The surface that the nanobody covered on its target, a DUF3888 domain-containing protein from Paenibacillaceae, consisted mostly of loops, bordered by residues from helices and strands. The loops offered exposed backbone for hydrogen bonding, and proline, leucine and aromatic side chains for packing. All structures and binding effects described here were computed, and none was measured.

Target sequence: MIYSKWAYGTVFVCTLLFAPQVSAATADLPCQRAILTLLAPEIQAQVGNYYKDKLTETPTFAPFLGGNRLEIESFSSHLDVVVTVIPYVGPHLSVGKDRMTFRIDNTGKVIAESYAHIEDINLPPNWKHIRK

Starting nanobody sequence: QLQLVESGGGLVQPGGSLRLSCEASGFIFEINHDYWYRQAPGKQRELVAFIDNDGSTWYADSVKGRFTISRDNAKNTVYLQMNSLRPEDTAIYYCAKREFSEGDPTQYWGKGTPVTVSS

Predicted complex (target, then binder):
């Protein structure tokens, strides 16, 4: 009884003093849409750059549709904004799932830091010709 | 759970018309993107027509001017009006609905309705 009480107390004190790294937070849906909409030119530029040598048409994304994910991690000098999107062509035919990171410094400057292609999404036969 | 049921398929002579219906029941999405696909014997399923949430449409070149997609939100039903039918339109026609809730987009399919165009 006393041993377990002391062990828990010691663990709580150490954990509270050195709380785990703050995890990236997800914004609620209206805030996510607002941030995605404001970042849309930067997101579209990164998507276009990745797909320019892979597709004959430039895919886009819609900040107002579901399927986007936004995670924000705060540091003293900047925010890291991780965006996951499902770009599409034509009649909303998804082409892939892609993740990118933007750094936003305390002056509001936005820098694209990384782009990762997570997966390809199959297109119907009458759209397969757009893949290079 | 969402269910899609197509109807209106059948046998028709070349030059004839059919109207396909796709009735949705169960969970109703806030944003509705609706599709018609077809699969001819021995071929892969191909996209034929699309209507987005705002009513904007798209058609495959092979059906432009002959097929019209429409939607009646009050009835949760999507239609494909097929005019000037040709033997090469013979296929199983599937409706599909794209769901854009949180997470990855999901596409739901009906069971299909067969259309045969022959003399």
């Amino acid at each position: 009884m006393i041993y377990s009480k002391w062990a828990y107390g010691t663990v709580f004190v150490c954990t509270l003093l050195f709380a785990p790294q703050v995890s990236a937070a997800t914004a609620d849906l209206p805030c996510q849409r607002a941030i995605l909409t404001l970042l849309a030119p930067e997101i579209q530029a990164q998507v276009g750059n990745y797909y320019k040598d892979k597709l004959t048409e430039t895919p886009t994304f819609a900040p107002f549709l579901g399927g986007n994910r936004l995670e924000i991690e705060s540091f003293s000098s900047h925010l890291d904004v991780v965006v996951t999107v499902i770009p599409y062509v034509g009649p909303h035919l998804s082409v892939g799932k892609d993740r990118m990171t933007f750094r936003i410094d305390n002056t509001g400057k936005v820098i694209a830091e990384s782009y990762a292609h997570i997966e390809d999404i199959n297109l119907p036969p009458n759209w397969k010709h757009i893949r290079k | 759970q969402l269910q899609l049921v197509e109807s209106g398929g059948g046998l028709v002579q070349p030059g004839g018309s059919l109207r396909l219906s796709c009735e949705a029941s169960g969970f109703i999405f806030e944003i509705n993107h609706d599709y018609w696909y077809r699969q001819a014997p021995g071929k892969q399923r191909e996209l034929v027509a699309f209507i987005d949430n705002d009513g904007s449409t798209w058609y495959a070149d092979s059906v432009k001017g002959r097929f019209t997609i429409s939607r009646d939100n009050a009835k949760n039903t999507v239609y494909l009006q097929m005019n000037s039918l040709r033997p090469e339109d013979t296929a199983i026609y599937y409706c599909a609905k794209r769901e854009f809730s949180e997470g990855d987009p999901t596409q739901y399919w009906g069971k299909g309705t067969p259309v045969t165009v022959s003399s």

Residues were numbered sequentially along each chain, not by an antibody scheme. The binder's CDR1, CDR2 and framework met the target loops at Pro91–Ser94 and Pro124–Trp127, while CDR3 reached from the first of these to Leu65–Gly67. Each variant was compared with the parent sequence, meaning the best design up to that point.

The change p.His33Thr replaced a CDR1 histidine that rested against target His92. The variant ranked worse. It could not be placed reliably on the target, but a short threonine probably could not reproduce the contact between the two histidines.

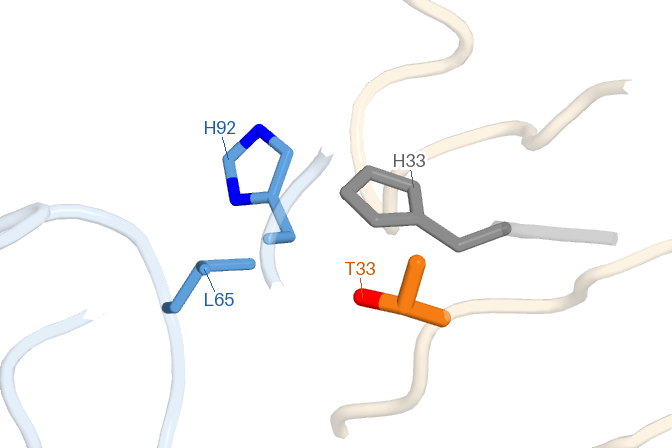
The p.His33Thr site near target Leu65 and His92, with the old side chain in gray, the new one in orange and target residues in blue. The close-ups each come from a single predicted structure, whose polar contacts are dashed; the description keeps to bonds found in a majority of the models.

In CDR2, p.Phe50Met exchanged a ring that lay against target Pro91 and His92 for a flexible chain. Predicted affinity fell. The new contacts remained uncertain; methionine is also hydrophobic, so what it lacked may have been a flat aromatic face.

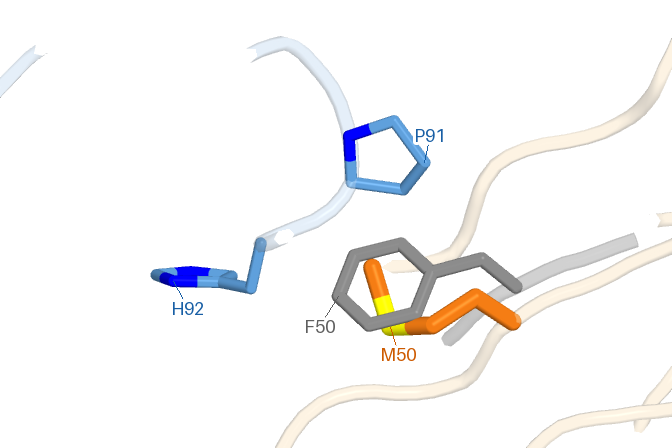
The change p.Phe50Met beside target Pro91 and His92.

With p.His33Gln, an amide replaced the imidazole next to target His92. This gave a predicted loss, and no dependable model of the complex. Glutamine can mimic some hydrogen bonds of histidine, so this result and that for threonine suggested that ring shape mattered more than polarity.

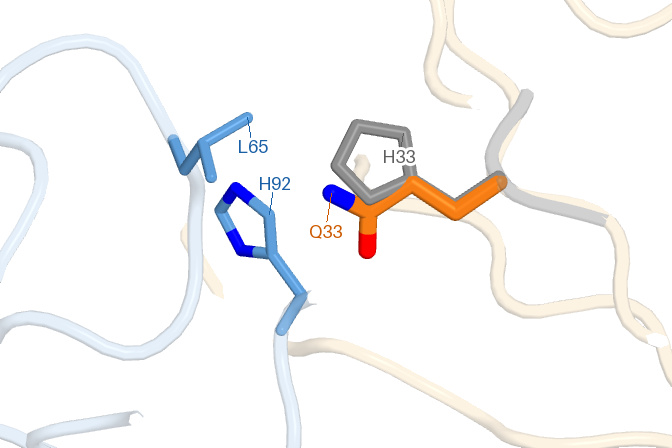
The p.His33Gln variant laid onto the parent pose, with target Leu65 and His92.

The change p.Glu102Gly removed a CDR3 side chain that touched target Leu29. The variant was far inferior by the score, and its position on the target was unresolved. Besides giving up that contact, glycine may have made the loop too flexible.

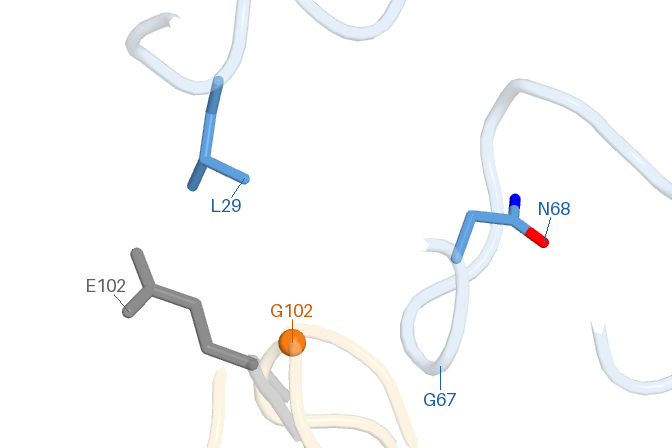
The change p.Glu102Gly with target Leu29, Gly67 and Asn68.

Also in CDR3, p.Arg98Thr replaced an arginine that hydrogen-bonded to target Ser94 and the backbone of target His92. A large predicted loss followed. No reliable structure emerged, though a short side chain branched at its β-carbon may have both missed these partners and fitted the site poorly.

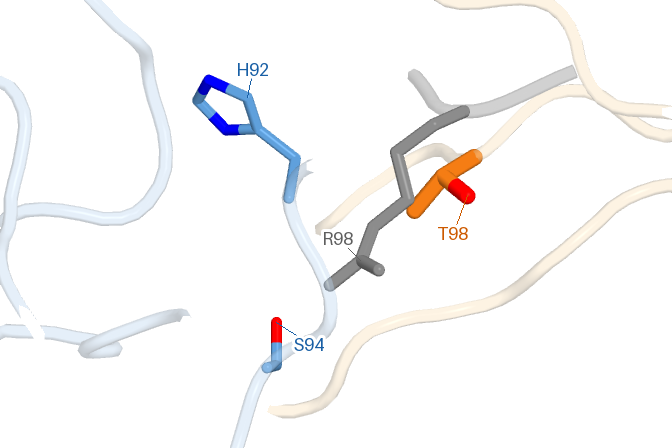
The p.Arg98Thr variant laid onto the parent pose, with target His92 and Ser94.

The change p.Phe50Thr put a small polar residue in place of the ring covering target Pro91 and His92. It ranked far worse, with no clear binding geometry. Threonine presumably gave up the hydrophobic bulk that methionine had partly preserved.

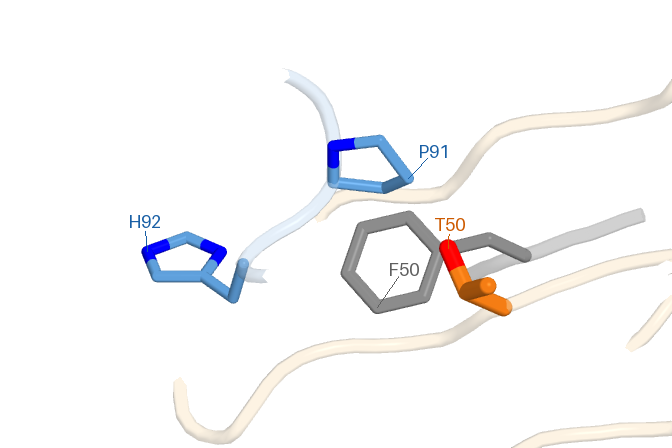
The change p.Phe50Thr beside target Pro91 and His92.

In p.Arg98Asn, a short amide replaced the arginine bonded to target His92 and Ser94. The ranking was essentially unchanged, and the parent sequence was retained. Asn98 only grazed His92, so the lost hydrogen bonds and charge could not by themselves explain the threonine result; shape seemed a likelier cause.

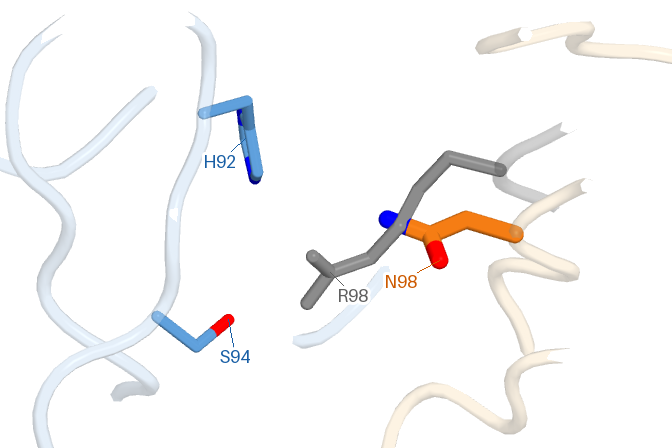
The change p.Arg98Asn with target His92 and Ser94.

The change p.Gly103Leu added a side chain where the CDR3 backbone hydrogen-bonded to that of target Gly67. Predicted affinity stayed about level, and the change was not kept. Leu103 found no stable partner, and the salt bridge from binder Asp104 to target Lys97 disappeared. The contacts did not explain why this cost so little.

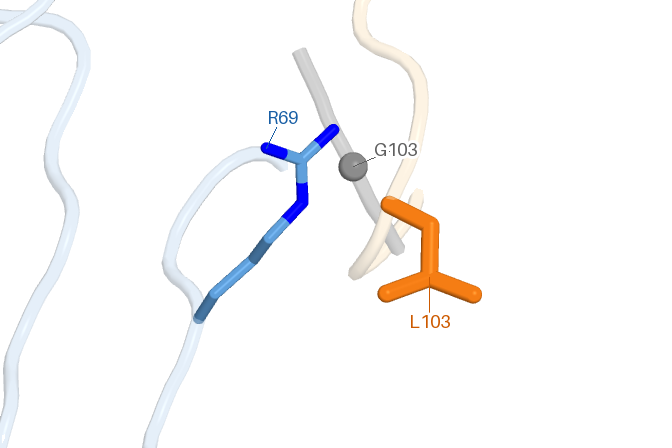
The p.Gly103Leu site near target Arg69, with the parent binder laid onto the variant's pose.

Next, p.Asp104Tyr replaced the aspartate that formed this salt bridge and leaned on target Ile86. The variant was inferior by the score, and its contacts could not be assigned. Since the bridge had seemed dispensable in p.Gly103Leu, the bulk of tyrosine may have mattered more than the missing charge.

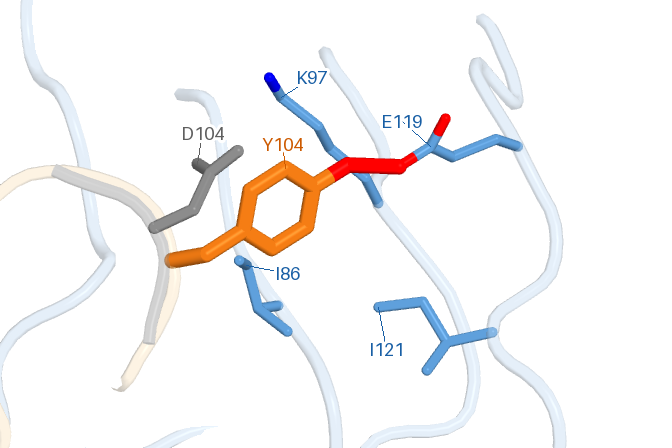
The change p.Asp104Tyr among target Ile86, Lys97, Glu119 and Ile121.

The change p.Arg98Lys substituted an amine for the guanidinium group at target His92 and Ser94. Predicted affinity rose, and this variant became the parent sequence. Lys98 kept the hydrogen bond to the His92 backbone but added no partner. Its slimmer, unbranched chain may have fitted more easily, although the contacts alone did not account for the gain.

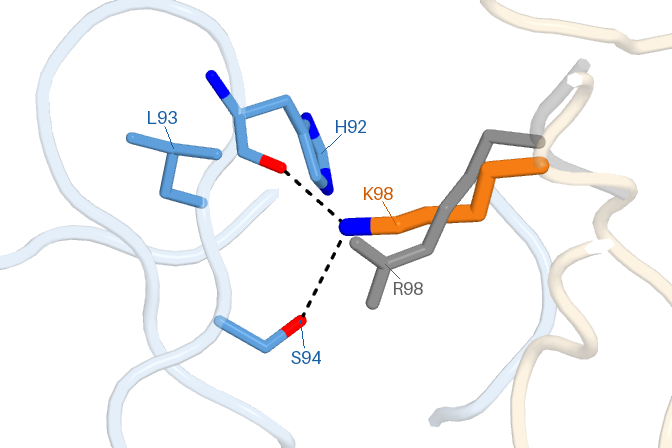
The change p.Arg98Lys beside target His92, Leu93 and Ser94.

The pair p.Lys98Thr + p.Phe100Leu altered that lysine and a CDR3 ring that now lay over target Leu65, Gly66 and His92. It ranked far worse than the new parent sequence and yielded no trustworthy complex. Threonine at position 98 had already been costly alone, so the effect of leucine could not be judged.

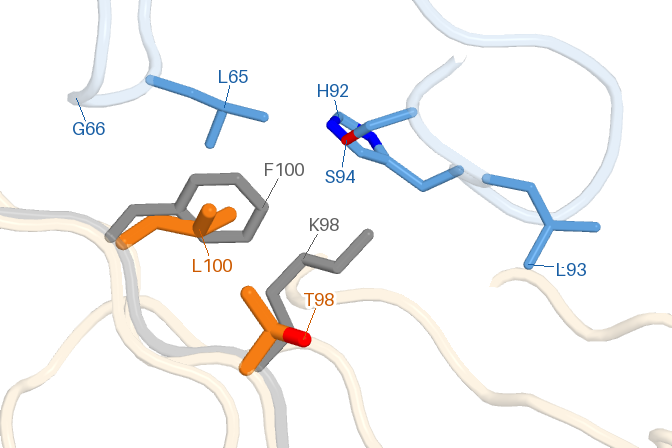
The p.Lys98Thr + p.Phe100Leu variant laid onto the parent pose, with target Leu65, Gly66 and His92–Ser94.

Two rings were exchanged in p.Phe50Val + p.Phe100Thr, the first contacting target Pro91 and His92, the second target Leu65, Gly66 and His92. The predicted loss was large, and the binding mode was undefined. Smaller residues probably left His92 and its surroundings less well covered, but their shares could not be separated.

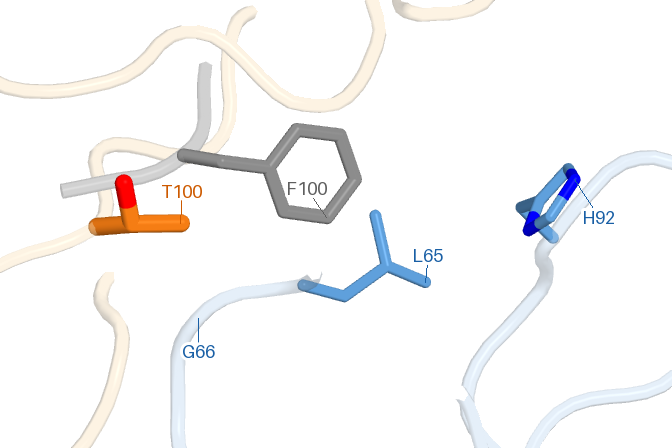
The p.Phe100Thr site of the double variant, with target Leu65, Gly66 and His92.

The variant p.Ile31Val + p.Asp104Gly shortened a CDR1 residue touching target Leu65 and removed the side chain at target Ile86 and Lys97. Predicted affinity fell steeply. Without a credible structure, reduced packing and a looser CDR3 were both plausible causes, and neither change could be singled out.

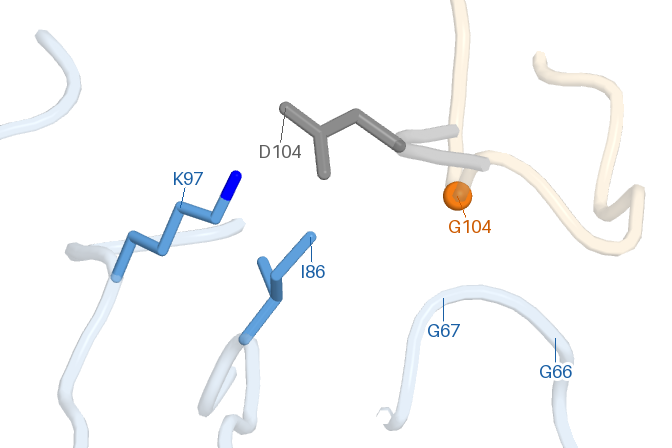
The p.Asp104Gly site of the double variant, with target Gly66, Gly67, Ile86 and Lys97.

In CDR1, p.Tyr35Ala truncated a tyrosine that hydrogen-bonded to the backbone of target Pro91 and His92. By the score, the result was far inferior. Its placement was uncertain, but alanine has neither the reach nor the hydroxyl for those bonds, which probably helped anchor the binder.

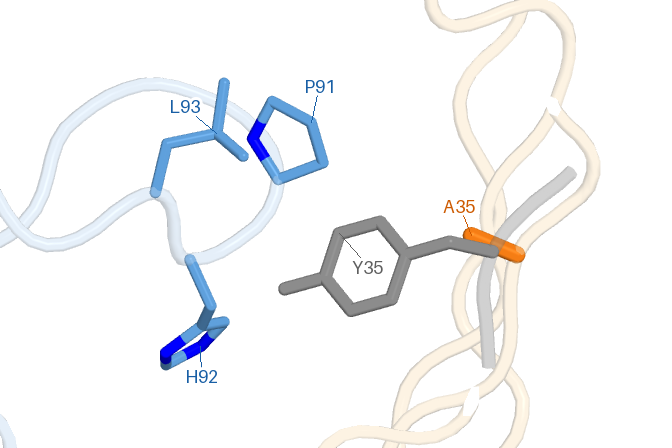
The change p.Tyr35Ala beside target Pro91, His92 and Leu93.

The pair p.Glu102Asp + p.Pro105Val shortened the acid touching target Leu29 and replaced a proline seated on target Gly67 and Ile86. It ranked better and was carried forward as the parent sequence. Asp102 now met target Arg69, while Val105 retained the Ile86 contact. Binder Phe100 gained target Gly67 and lost Leu65, and the backbone of binder Gly103 bonded to target Lys97. CDR3 had apparently resettled with an acid near a positive charge, though neither change could be credited alone.

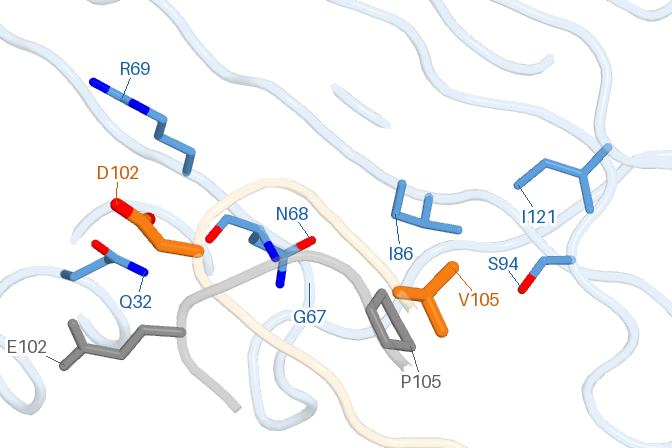
The changes p.Glu102Asp + p.Pro105Val, with target residues including Gly67, Arg69 and Ile86.

The change p.Phe100Tyr added a hydroxyl to the ring now resting on target Gly66 and Gly67. It brought a predicted gain and was kept. Tyr100 contacted target Leu65 as well as both glycines, and binder Asp104 gained a backbone-to-backbone hydrogen bond with Gly67. No bond to the target was assigned to the hydroxyl, so better seating of the ring and loop was the likelier explanation.

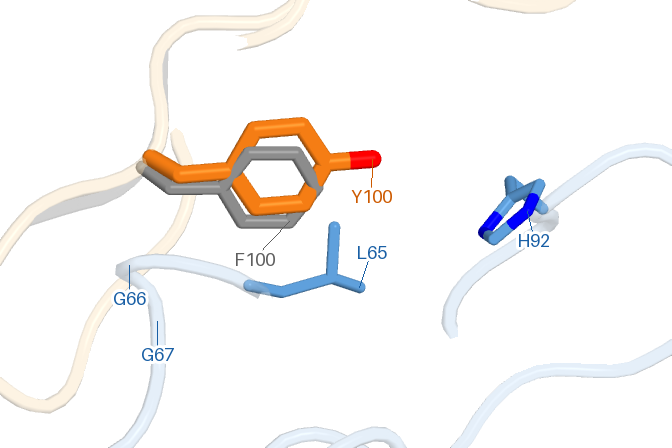
The change p.Phe100Tyr with target Leu65, Gly66, Gly67 and His92.

The best design overall thus carried p.Arg98Lys + p.Phe100Tyr + p.Glu102Asp + p.Pro105Val and ranked far better than the start.

Final nanobody sequence: QLQLVESGGGLVQPGGSLRLSCEASGFIFEINHDYWYRQAPGKQRELVAFIDNDGSTWYADSVKGRFTISRDNAKNTVYLQMNSLRPEDTAIYYCAKKEYSDGDVTQYWGKGTPVTVSS

Its interface was predicted with moderate confidence. In this model, binder Lys98 bonded to target Ser94 as well as His92, and Asp102 formed a salt bridge with target Arg69. The backbones of binder Ser101, Gly103 and Asp104 all bonded to that of target Gly67, whereas the salt bridge to target Lys97 was no longer seen.

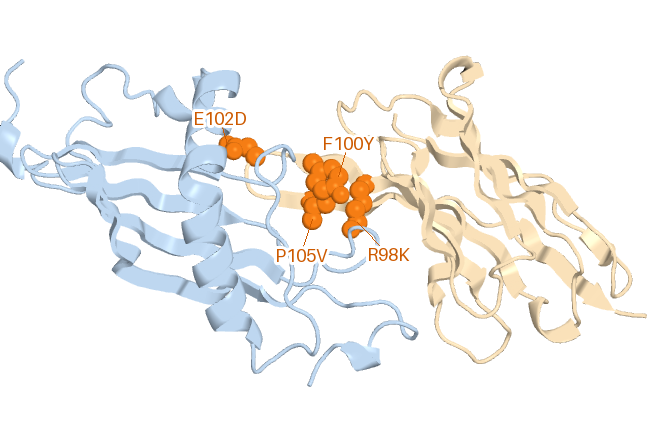
The final complex, with the target in pale blue, the binder in pale orange and side chains that differ from the start as orange spheres.

Taken together, the predictions favored a binder that surrounded target Pro91 and His92 with rings: histidine at position 33, a hydrogen-bonding tyrosine at 35 and phenylalanine at 50, with lysine at 98 reaching the His92 backbone. Binder Tyr37, Gln44, Leu47 and Trp58 covered the target's Pro124–Trp127 loop, but were never varied. Along target Leu65–Arg69, the preferred CDR3 combined backbone hydrogen bonds with tyrosine at 100 and, as a pair, a short acid at 102 and valine at 105 against target Ile86. The predictions disfavored removing the rings at binder positions 33, 35 or 50, and placing threonine at 98, glycine at 102 or tyrosine at 104.